Interviewer: The target is a transposase from Chroococcidiopsis: MFIRIKQVKGNSYFYLMESQGVEGKPHPVPKTIAYLGNQKAAISRLKASDYPAKDKLLSQVRAATPSVGKNQGKRGRPKQNPPA

The starting nanobody, numbered sequentially along its chain, is: QVQLVESGGGSVQAGGSLRLSCAASGNTLYLDGMGWFRQAPGKEREGVAALNSGLGTTYYADSVKGRFTVSLDNAKNTVYLQMNSLKPEDTALYYCAAMYIFRIDNTLEASYYKYWGQGTQVTVSA

Structure prediction before any mutation:
């Protein structure tokens, strides 16, 4: 399991990934197994999880450089989940 | 910690409808998945319906597709199961369940759900 980060309009969204074997491919292919949301949501969800690798996953999420624009936290609630 | 309280169970004749409710309380801010499971006497617990609250996507067991609808009221932290065209085979103890990380690769697998309600009985007579 590992973390993938997607940037959307200067906001970072975190995805839980797992490499899975695919017929006809020589190597496993990364597949999204869960959406974790923004950095705050991803940290809270991973802390509450029982995944054996959660400390490694938390380190990956916490090490992410803030890539948000000037509007982070200025209006409304922070987005928790990735855009659809 | 999350507490889940089901309500809305009861007895109904075949062809009837019931609506189950599951109110979530406690640390609910980052709950990502909620679902309904059922267990009939002498059977294993099975997934019925699930909802990913972040994406708004819903998932159903084949046996209930077109008859049951899962929905969420975010303001009340309450998930519903609307059950229409009920059959005697739908008779079971219905459980609400929740998790912080919704597994989109296996949406109705009970082992991924961390929090569970006490269950509410649904009985459908012929």
């Amino acid at each position: 399991m590992f973390i993938r980060i997607k940037q959307v309009k200067g906001n970072s969204y975190f995805y839980l990934m797992e490499s899975q074997g695919v017929e006809g491919k020589p190597h496993p292919v990364p597949k999204t197994i869960a959406y974790l949301g923004n950095q705050k949501a991803a940290i809270s969800r991973l802390k509450a999880s029982d995944y054996p690798a959660k400390d490694k996953l938390l380190s990956q999420v916490r090490a992410a450089t803030p890539s948000v624009g000037k509007n982070q936290g200025k209006r409304g609630r922070p987005k928790q989940n990735p855009p659809a | 910690q999350v507490q889940l309280v089901e309500s809305g169970g009861g007895s109904v004749q075949a062809g009837g409808s019931l609506r189950l409710s599951c109110a979530a309380s406690g640390n609910t801010l980052y709950l990502d998945g909620m679902g309904w499971f059922r267990q009939a006497p002498g059977k294993e617990r099975e997934g019925v319906a699930a909802l990913n609250s972040g994406l708004g996507t819903t998932y159903y067991a084949d046996s209930v597709k077109g008859r049951f609808t899962v929905s969420l009221d975010n303001a009340k932290n309450t998930v519903y199961l609307q059950m229409n065209s009920l059959k005697p085979e739908d008779t079971a103890l219905y459980y609400c369940a929740a998790m912080y990380i919704f597994r989109i690769d296996n949406t109705l697998e009970a082992s991924y759900y961390k929090y569970w309600g006490q269950g509410t009985q649904v009985t459908v007579s012929a």

Designer: All structures and effects on binding here are computed, not measured.

Interviewer: What does Y30H do? In the binder's CDR1, Y30 rests against target K40, A41, S44, R45 and Q80, with a backbone hydrogen bond to R45.

Designer: Predicted binding is weaker. Histidine keeps the backbone bond and hydrogen-bonds to Q80, but loses K40. The smaller ring probably covers this target helix less well.

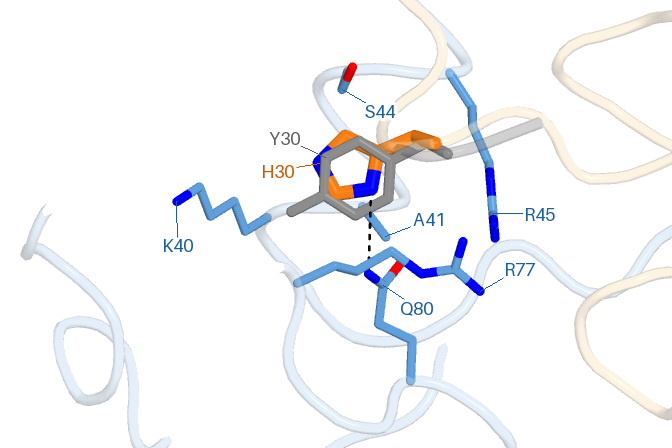
Y30H, with the old side chain gray, the new one orange, and target K40, A41, S44, R45, R77 and Q80 blue. In every panel, a dashed line is a polar contact in that particular model; some don't hold up in repeat predictions, and the text doesn't count them.

Interviewer: And L31Y next door, where leucine only grazes target R45?

Designer: This candidate is a far poorer predicted binder, with no reliable bound arrangement. Leucine may support the loop's shape in a way tyrosine cannot.

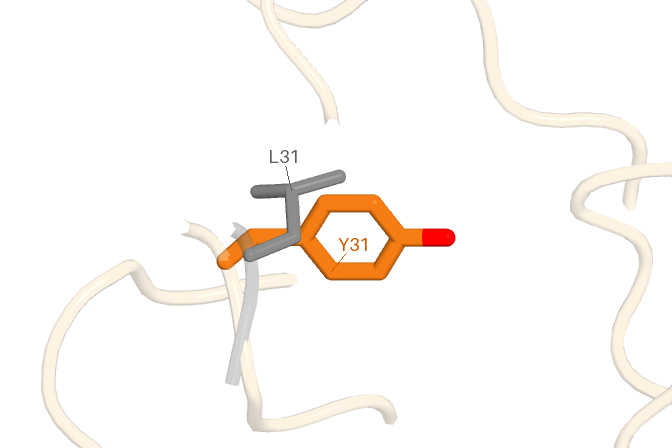
L31Y, with no target residue near enough to show.

Interviewer: Suppose Y30I replaces the ring on that helix, together with G54A in CDR2, where glycine just brushes target N81.

Designer: Predicted binding is greatly reduced. I30 has no stable target contact, and A54 hardly reaches target R45. Losing the ring is a plausible cause, but the two effects cannot be separated.

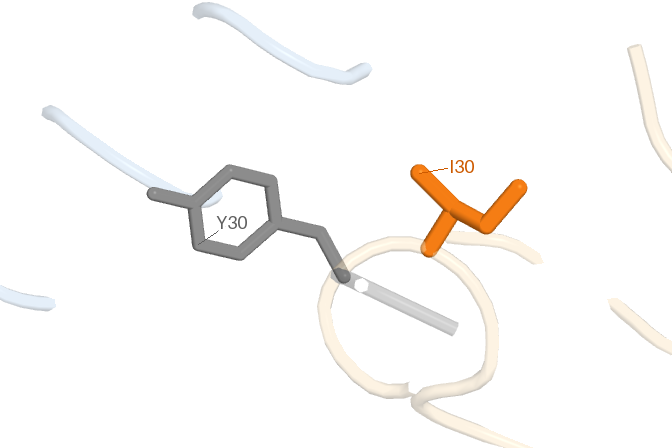
Y30I, with the old binder overlaid on the new pose and no target residue close enough to draw.

Interviewer: In CDR3, Y100 lies against target R45 and A48, with a backbone hydrogen bond to R45. How does Y100K fare?

Designer: It is expected to reduce affinity sharply. Lysine retains only A48, the binder shifts, and its Y30 also loses the backbone bond to target R45. The aromatic ring probably helps seat the binder.

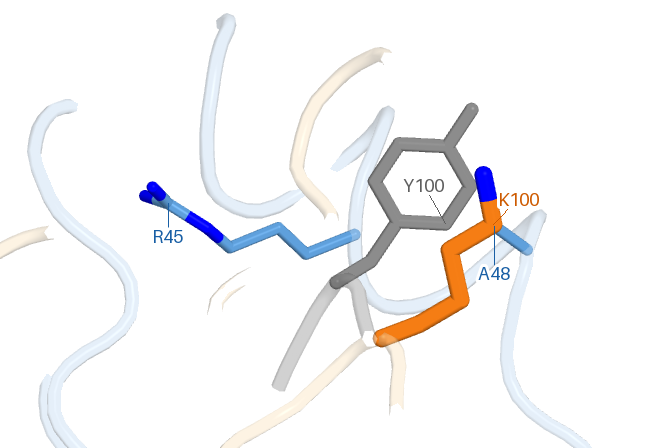
Y100K beside target R45 and A48.

Interviewer: What about G54R with I104N? The glycine has little contact, while I104 sits against target T32, I33 and Y35, pairing backbones with I33.

Designer: Predicted binding is far weaker, and no dependable pose emerges. Polar asparagine may suit that hydrophobic strand surface poorly, though the arginine could also be responsible.

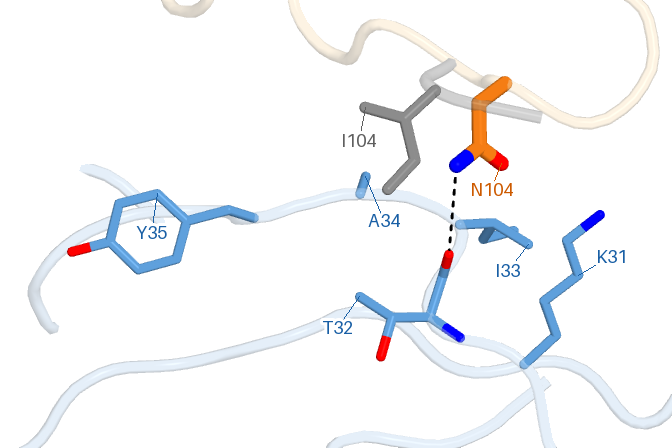
I104N with target K31 through Y35.

Interviewer: And G54Q alone, at that glycine near target N81?

Designer: This is a better predicted binder and becomes the template for further substitutions. Glutamine hydrogen-bonds to the backbone of target Y35 and to R45, which it also lies against. Binder K114 gains a salt bridge to target D50, while binder D32 loses its bridge to R45. Glutamine seems to span a gap that glycine leaves open.

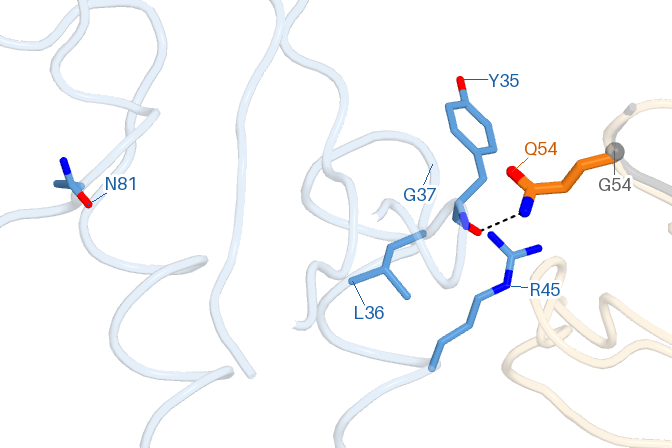
G54Q among target Y35, L36, G37, R45 and N81.

Interviewer: Binder D32 still touches target R45. What happens with D32Y?

Designer: Predicted affinity falls steeply, and the binder cannot be placed with confidence. There may be too little room for a ring here.

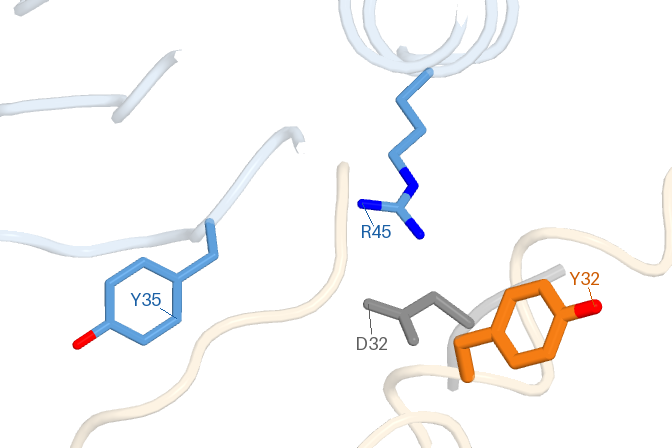
D32Y near target Y35 and R45.

Interviewer: Take I101R with F102P. I101 nestles among target L36, R45, L46 and Y51, and F102 skims target I33 and A34.

Designer: The pair is far inferior by the score and yields no trustworthy pose. Arginine would bring charge into a largely hydrophobic patch beside R45, and proline could distort CDR3. Either might explain it.

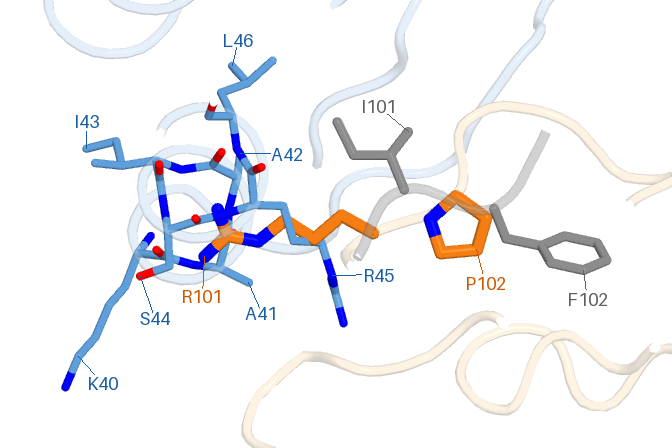
I101R and F102P overlaid on the earlier design's pose, with target K40 through L46.

Interviewer: Binder M99 has no lasting contact with the target. What does M99D do?

Designer: It is expected to enhance affinity, so it joins G54Q in the template. Aspartate makes no lasting contact either, and binder I101 loses touch with target L46. The contacts do not explain the gain.

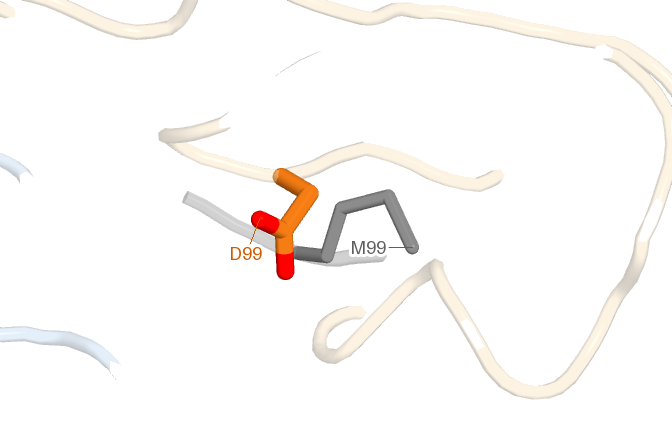
M99D, with no target residue within drawing range.

Interviewer: How about L55G, removing a CDR2 side chain that leans on target Y35?

Designer: Predicted binding is essentially unchanged, and the template keeps leucine. Glycine makes no stable contact, and binder Q54 trades its hydrogen bonds to target Y35 and R45 for one to Q80. The leucine's contact appears dispensable, or the rearrangement compensates.

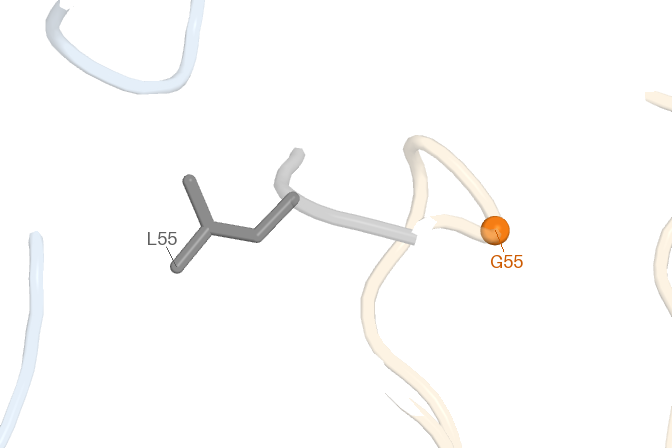
L55G, with the old binder superimposed on the new pose and no target residue near enough to show.

Interviewer: What of Y30F with F102Y? Y30 now contacts target A41, S44, R45 and Q80, while F102 still only skims target I33 and A34.

Designer: This candidate is a much poorer predicted binder. F30 stays on the helix but loses Q80 and the backbone bond to R45, and Y102 remains peripheral. Binder Q54 loses its bonds to target Y35 and R45. The Y30 hydroxyl may matter, but this pair does not isolate it.

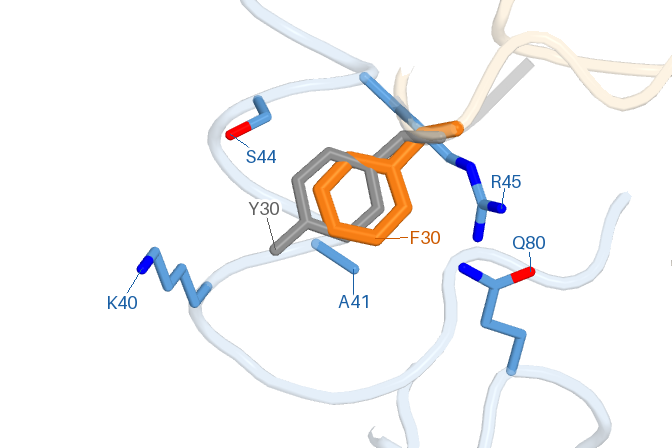
Y30F against target K40, A41, S44, R45 and Q80.

Interviewer: In CDR2, N52 lightly touches target Y35, and S53 has no consistent contact. What comes of N52M with S53A?

Designer: Predicted binding is stronger, and both enter the template. M52 settles against Y35 and A53 stays clear of the target, while binder Q54 loses its hydrogen bonds to target R45 and N81. Flexible, nonpolar methionine plausibly suits the aromatic ring, although alanine may contribute too.

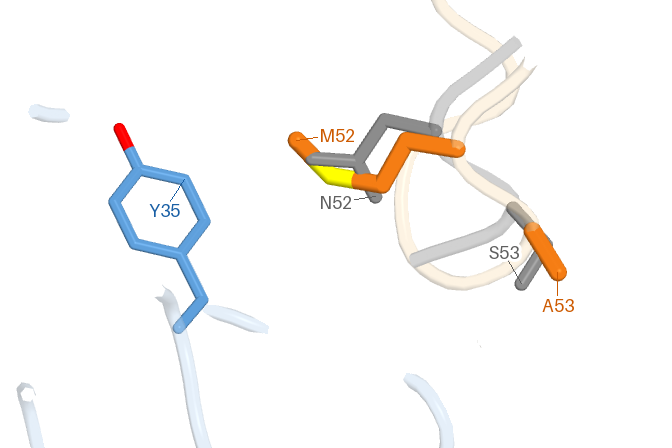
N52M and S53A with target Y35.

Interviewer: Consider Q54F with I104T. Q54 bonds to the backbone of target Y35 and touches R45, and I104 covers target T32, I33 and Y35.

Designer: Together they are expected to reduce affinity. F54 meets target Y35, N81 and P82 but lacks the hydrogen bond. T104 keeps the backbone pairing and bonds to the backbones of T32 and I33, yet gives up isoleucine's packing. Either loss could outweigh the new contacts.

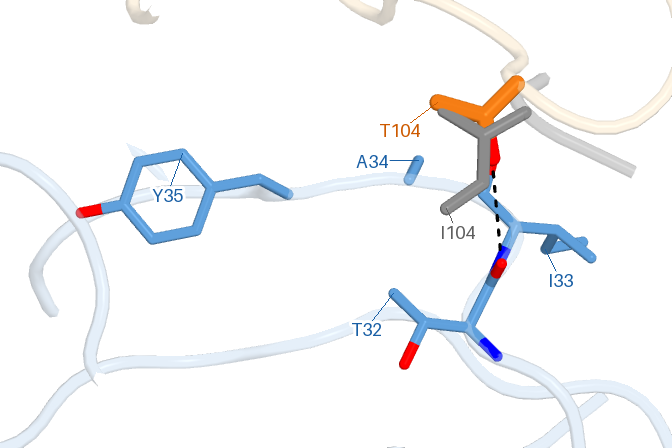
I104T alongside target T32, I33, A34 and Y35.

Interviewer: Binder R103 rests on target I33. What is the result of R103W?

Designer: It is inferior by the score. Tryptophan reaches target M1, L16, I33 and Y51, but binder I101 loses Y51 and binder D105 loses I33. The large ring seems to gain its contacts at its neighbours' expense.

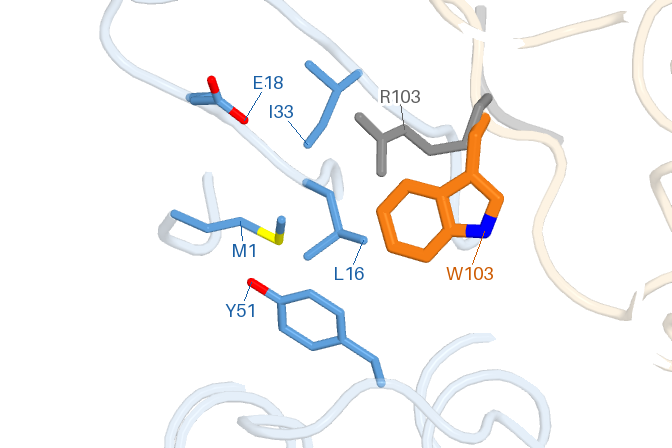
R103W among target M1, L16, E18, I33 and Y51.

Interviewer: And D32N? In this template, the aspartate only brushes target Y35 and R45.

Designer: Predicted binding is reduced. Asparagine lies against R45 and bonds to the Y35 backbone, while binder Q54 loses that bond and forms one to R45. The two amides may compete, and the negative charge near R45 may be useful, which would also fit D32Y.

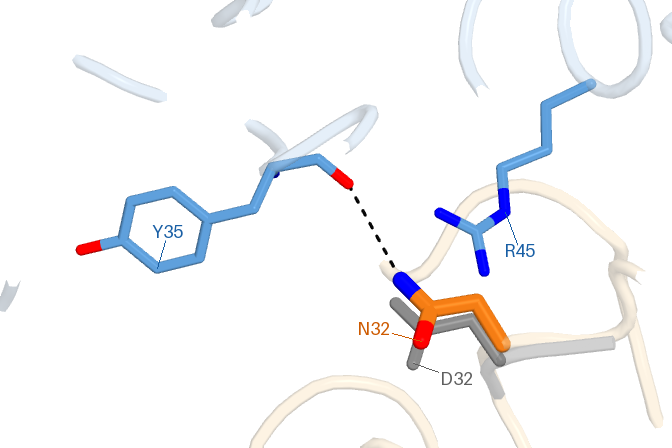
D32N with target Y35 and R45.

Interviewer: What about Y100D, where tyrosine still sits on target R45 and A48 and makes its backbone bond to R45?

Designer: Predicted binding is much weaker. Aspartate preserves those contacts, but the pose moves and binder L55 loses target Y35. Since both charges fare badly at this position, the broad ring is probably what counts.

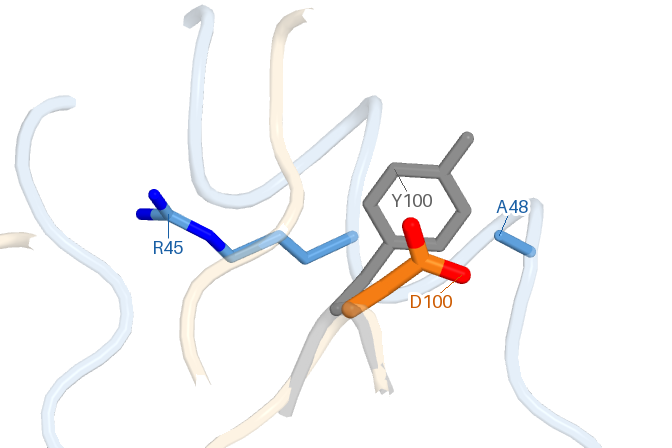
Y100D next to target R45 and A48.

Interviewer: Which candidate is best overall?

Designer: The one carrying N52M, S53A, G54Q and M99D. It is a far better predicted binder than the start, with a confidently modelled interface: QVQLVESGGGSVQAGGSLRLSCAASGNTLYLDGMGWFRQAPGKEREGVAALMAQLGTTYYADSVKGRFTVSLDNAKNTVYLQMNSLKPEDTALYYCAADYIFRIDNTLEASYYKYWGQGTQVTVSA

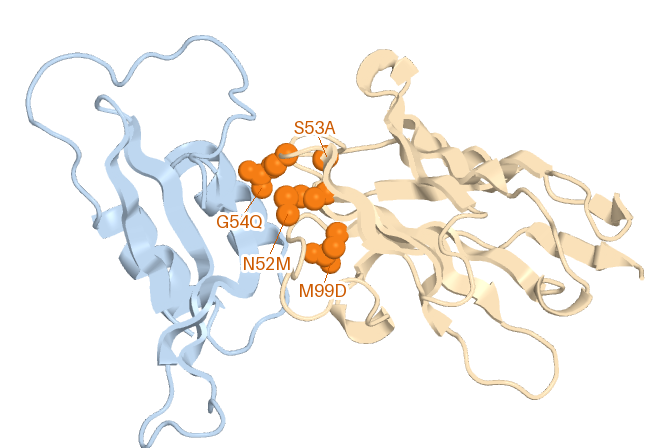
The whole final complex, with the target pale blue, the binder pale orange and the side chains that differ from the start as orange spheres.

Interviewer: What does this target want from a binder?

Designer: The predictions favor covering both the target helix around R45 and its strand from T32 to L36. On the binder, that means tyrosines at 30 and 100, each with a backbone bond to target R45, and hydrophobic isoleucines at 101 and 104, though the evidence for those two comes from paired substitutions. In CDR2 they favor glutamine at 54, reaching the backbone of target Y35, and methionine at 52 against that residue, accompanied by alanine at 53. They also favor aspartate at 32 and 99, despite little or no direct contact, while binder K114 pairs with target D50.

They disfavor either charge at binder position 100, histidine at 30, and bulky rings at 31, 32 or 103. Extra contacts alone do not ensure stronger predicted binding, especially when they displace those a neighbour already makes.